User: The target is a protein called P17, and the binder is a 73-residue minibinder. Where do they meet?

Target sequence: MSELPSYVEVLVEGYGEEFDPSIEITEMERGFAKQRVKNTFVTMKLNLKLLIRGKANVDAFDEWYFNDIKRIGFFTMRHPRKGQVITCRFFEAKLGPIVMVQPGFASVTRDCTVEYIRQ

Starting binder sequence: ETLVFDIINGSFDPKKRRGTLMMLAEDGRLYAAELSPDPDDPDRYRARVLDRDNVERTGIARLVGDRLIVDLN

Model: The site spans target strands and loops, with hydrophobic F41, I72, F74 and I117 among charged K70, R71, R89, E92 and E115. All structures and outcomes here come from prediction, not from laboratory measurement. Each round is compared with the reference, the best design so far. Substitutions are always in the binder.

User: Round one makes D6E and I8Y. D6 has no lasting contact, while I8, in a loop, rests on target F41 and I117. What happens?

Model: The pair is predicted to destabilize the complex. Y8 keeps both partners, but the binder shifts, and its N9 loses a hydrogen bond to target E115. The larger ring may be responsible, though E6 could contribute.

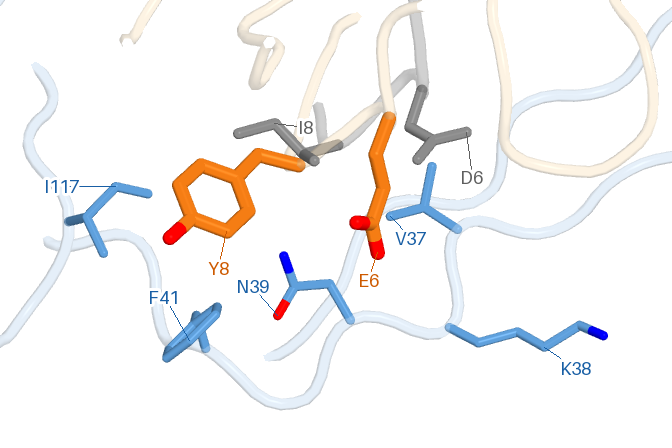
I8Y and D6E near target F41 and I117, with old side chains gray, new ones orange and target residues blue. These views use one predicted model apiece and draw its polar contacts as dashes; the description keeps to bonds found in a majority of the models.

User: What about M22R with R52K? M22 reaches from a strand to target F74, R89, E115 and I117. R52 touches target M1 and hydrogen-bonds to T87.

Model: The modelled interaction gets much weaker, and no reliable pose emerges. R52K conserves charge, so the likelier cause is arginine entering a partly hydrophobic pocket beside target R89.

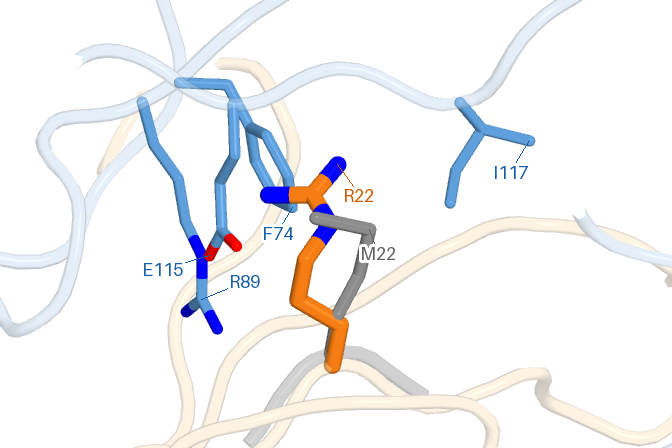
M22R overlaid on the reference pose, with target F74, R89, E115 and I117.

User: Round three combines L21V, D51G and D66L. L21 makes a backbone hydrogen bond to target R89, D51 grazes F74, and D66 lies against K34.

Model: This is expected to hurt. The pose moves, V21 only brushes target R89, L66 grazes I23, and binder D53 loses its hydrogen bond to the target's M1 backbone. Those lost bonds may explain it.

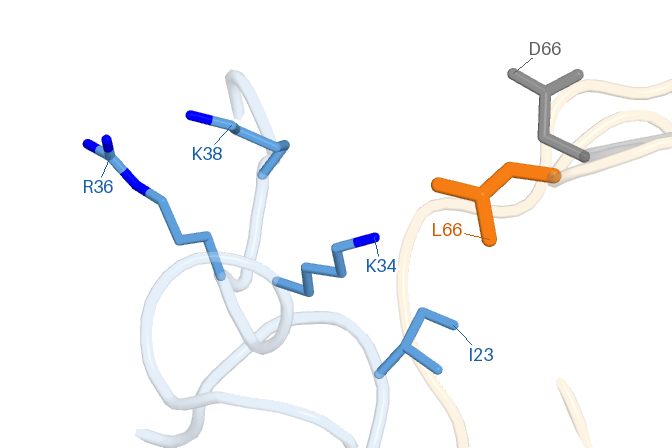
D66L with target I23, K34, R36 and K38.

User: And A33R, D53V and D66N? A33 skims target I72, D53 bonds to the M1 backbone, and D66 meets K34.

Model: They are predicted to impair binding severely, leaving the binder's placement uncertain. Valine cannot make aspartate's side-chain hydrogen bonds, and arginine may disturb the strand at 33, but neither is tested alone.

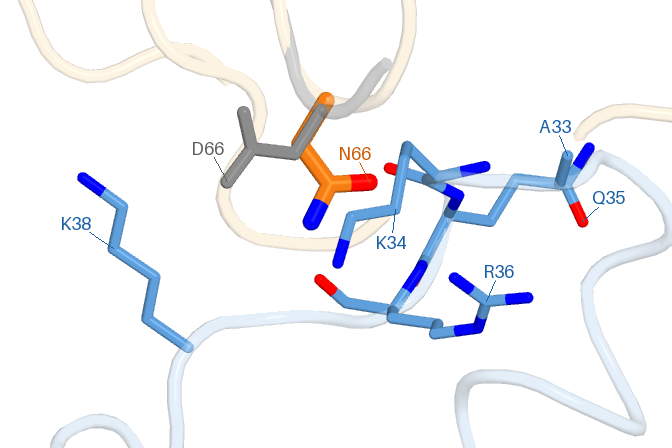
D66N overlaid on the reference pose, with target K34, Q35 and R36.

User: Round five tries D6Q, V55W and D66W. D6 has no regular partner, V55 brushes target K70, and D66 touches K34.

Model: The modelled interaction weakens. The binder shifts and W66 settles on target I25, while W55 still makes little contact. Losing an acid near target K34 might matter, but the contacts give no clear cause.

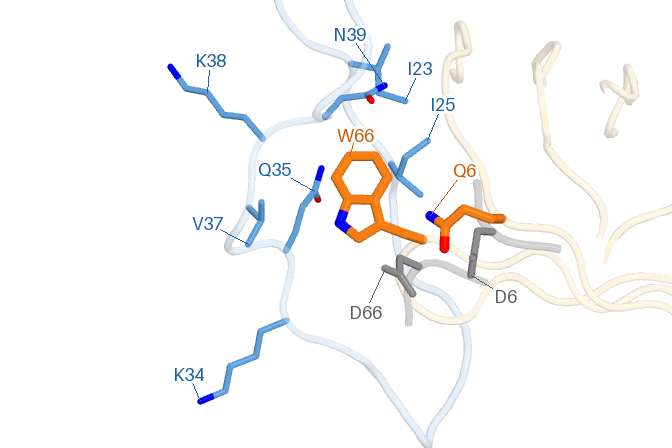
D66W and D6Q with target I23, I25 and K34.

User: Next come I8R, A32Y and D66E. I8 contacts target F41 and I117, A32 sits on a strand against F74, and D66 meets K34.

Model: These are predicted to destabilize the complex greatly, with no dependable pose. Tyrosine may not fit where alanine lies close to target F74, although the other substitutions could share the blame.

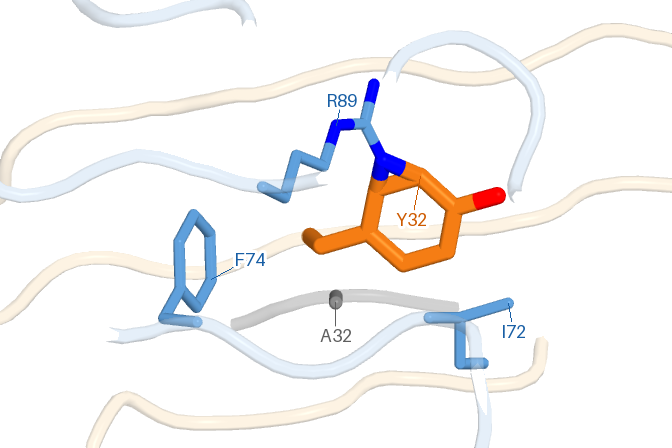
A32Y with target I72, F74 and R89.

User: How do N54F and G65L fare? N54 touches target I69 and G73 and hydrogen-bonds with K70 and the F74 backbone. G65 has no persistent contact.

Model: They are expected to hurt badly, and the binder finds no convincing position. Phenylalanine probably crowds this spot while removing the amide that bonds to target backbone. Replacing a loop glycine could also strain the fold.

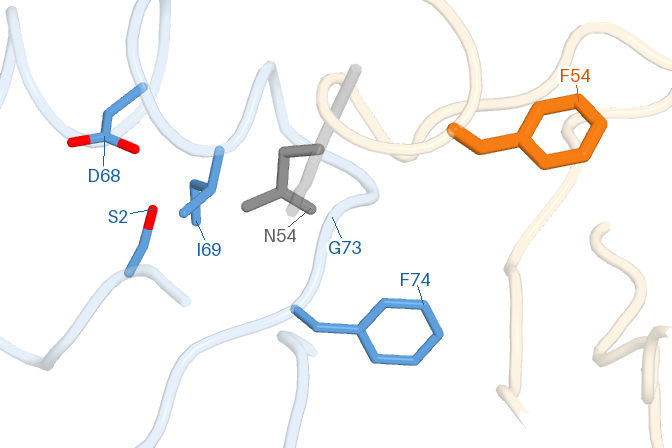
N54F overlaid on the reference pose, with target I69, G73 and F74.

User: Round eight brings D6N, D41S and R52Q. Neither aspartate holds a contact, while R52 meets target M1 and bonds to T87.

Model: The set is predicted to improve binding and becomes the reference. Q52 stays on target M1 without the T87 bond, so that bond seems dispensable. N6 and S41 form no lasting contacts. Three charges disappear, but the contacts don't explain the gain.

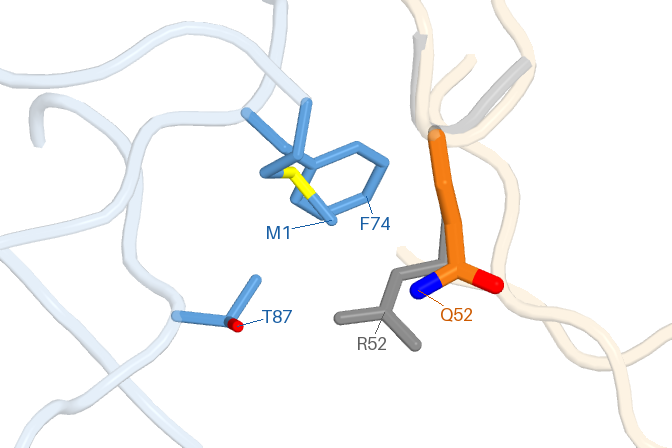
R52Q with target M1, F74 and T87.

User: What of I8A, N9Q and E56P? I8 rests on target F41 and I117, N9 hydrogen-bonds to T43 and E115, and E56 grazes K70.

Model: The modelled interaction gets weaker. A8 keeps its partners and adds a backbone bond to target N39, Q9 trades its hydrogen bonds for one to D20, and P56 touches K70. Proline suits strands poorly, which may outweigh the new contacts.

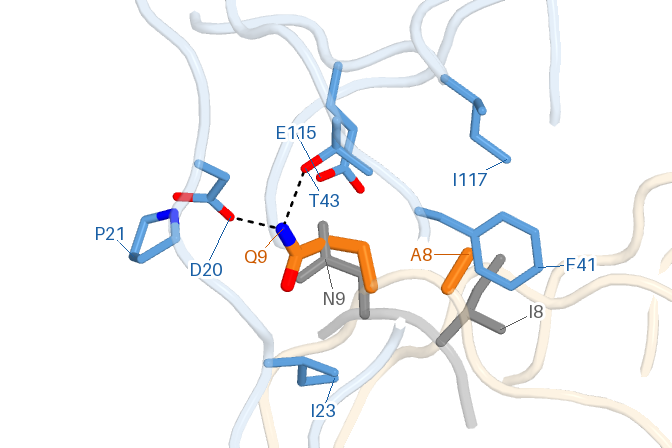
N9Q and I8A with target D20, F41, T43, E115 and I117.

User: Round ten pairs A32F with A33V. A32 now lies against target I72 and F74, and A33 just reaches I72.

Model: This is predicted to impair binding heavily, and no trustworthy pose remains. A second aromatic at 32 suggests too little room there, though V33 may also interfere.

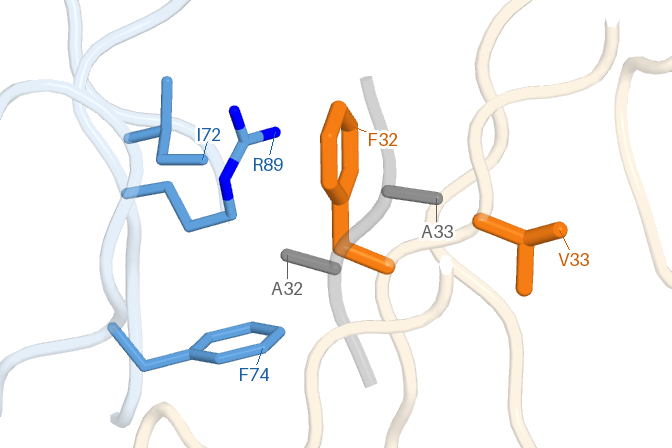
A32F and A33V with target I72, F74 and R89.

User: And I8R with D38I and T58L? I8 contacts target F41 and I117, while the other two have no regular partners.

Model: Together they are predicted to stabilize the complex, giving a new reference. The pose shifts and R8 moves to target I23. Binder M22 gains target T43, L24 gains I117 and R48 gains I72, while N9 loses its hydrogen bonds. Better packing may be the reason, though no single substitution can take credit. I8R alone now looks an unlikely cause of round six's result.

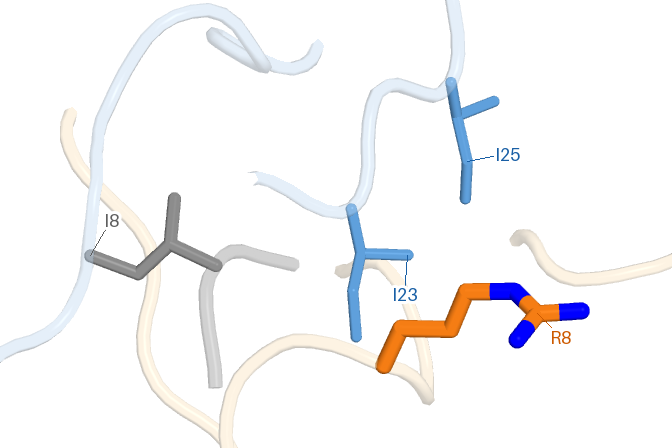
I8R with target I23 and I25, the earlier binder overlaid on the variant's pose.

User: Round twelve makes L50V and R67N. L50 lies against target K70 and I72, and R67 brushes E27 and Q35.

Model: Predicted binding is essentially unchanged, so the reference stays. V50 keeps target I72, binder E56 picks up K70, and N67 grazes T26. A smaller hydrophobic residue seems tolerable at 50, unless the two effects cancel.

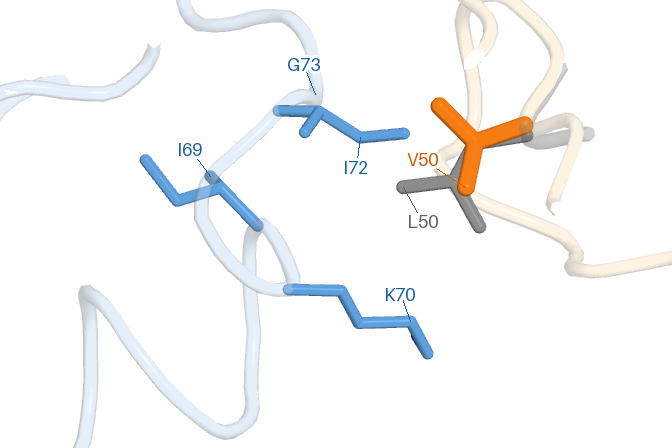
L50V with target I69, K70, I72 and G73.

User: What about A33V, E34Q and R48K? A33 skims target I72. E34 and R48 both touch I72, with E34 salt-bridging to target R71 and R48 bonding to the K70 backbone, close to R71.

Model: The modelled interaction becomes far weaker, without a credible pose. Glutamine cannot form the salt bridge, and lysine may not reproduce arginine's backbone bond. V33, also present in round ten, is another suspect.

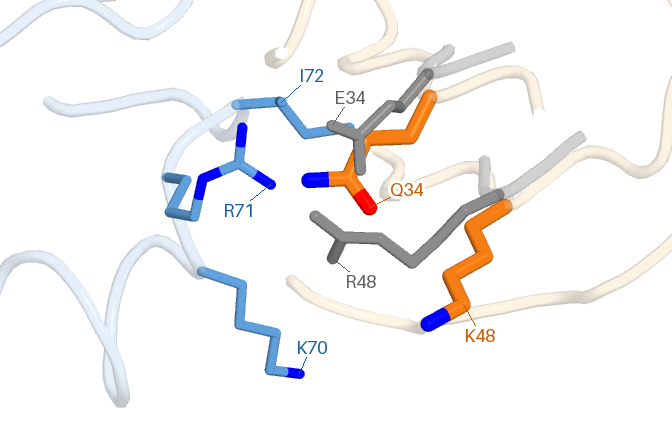
R48K and E34Q overlaid on the reference pose, with target K70, R71 and I72.

User: Round fourteen tries N6Q, S11I and A25E. N6 grazes target I25, S11 touches E92, and A25 has no stable contact.

Model: They are expected to hurt considerably. I11 contacts target F91 and E92, while Q6 and E25 find no lasting partner. The binder shifts: N9 regains its hydrogen bonds, but R8 leaves target I23, M22 leaves T43 and L24 leaves F41. The bulkier I11 may push it out of its better packing.

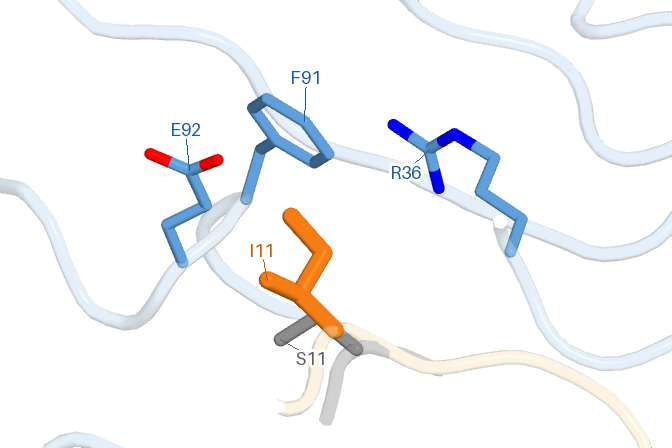
S11I with target R36, F91 and E92, the earlier binder overlaid on the variant's pose.

User: And T20S, A32D and L50E? T20 makes a backbone hydrogen bond to target R89, A32 meets I72 and F74, and L50 meets K70 and I72.

Model: These are predicted to destabilize the complex sharply, and the pose is unresolved. Two acids against the hydrophobic patch at target I72 and F74 would probably be costly to bury.

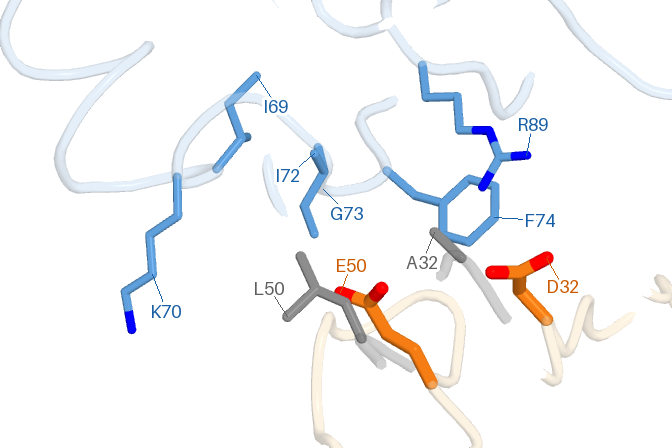
L50E and A32D with target K70, I72, F74 and R89.

User: Round sixteen combines D13K and R67N. D13, on a strand, has no steady partner, and R67 brushes target E27 and Q35.

Model: This is expected to help, and it becomes the reference. K13 forms a salt bridge with target E92, and N67 grazes T26. Binder T20 gains a hydrogen bond to target R89 as L21 loses one. Since R67N brings no net gain alongside L50V, the charge reversal at 13 is the likelier cause.

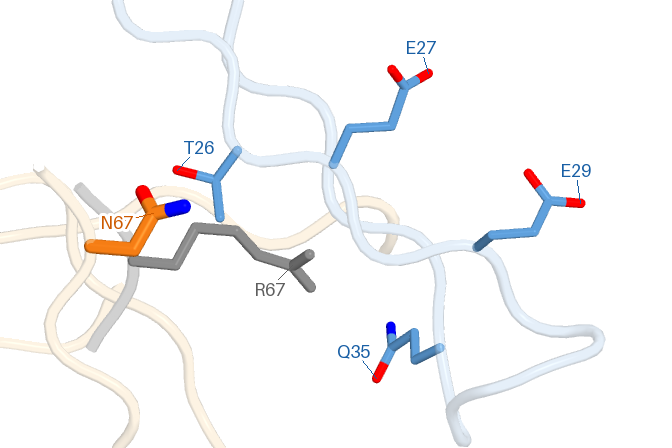
R67N with target T26, E27, E29 and Q35.

User: Which design comes out best overall?

Model: That one, carrying D6N, I8R, D13K, D38I, D41S, R52Q, T58L and R67N. It is predicted to bind far better than the start, with a confidently modelled interface.

Final binder sequence: ETLVFNIRNGSFKPKKRRGTLMMLAEDGRLYAAELSPIPDSPDRYRARVLDQDNVERLGIARLVGDNLIVDLN

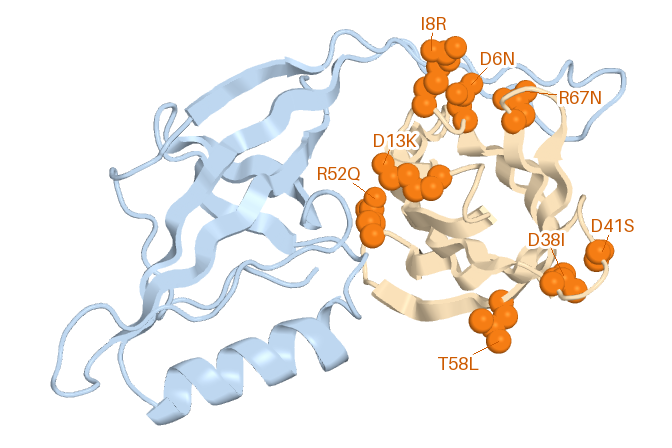
The final complex, with the target pale blue, the binder pale orange and side chains that differ from the start as orange spheres.

User: So what does this target want from a binder?

Model: The predictions favor a hydrophobic center: binder M22, L24 and L30 covering target F41, F74 and I117, a small A32 against I72 and F74, and leucine or perhaps valine at 50. Around it, they favor an acid at binder 34 for target R71 and a base at 13 for target E92. Binder R48, D53 and N54 supply hydrogen bonds to target backbone, and T20 bonds to target R89. Binder position 8 accepts arginine, and 52 accepts glutamine.

They disfavor aromatics at 32 or 54, arginine at 22, acids at 32 or 50, and possibly anything larger at 11 or 33. Every variant replacing D66 also fares worse. Because substitutions always come in groups, each of these preferences remains an inference.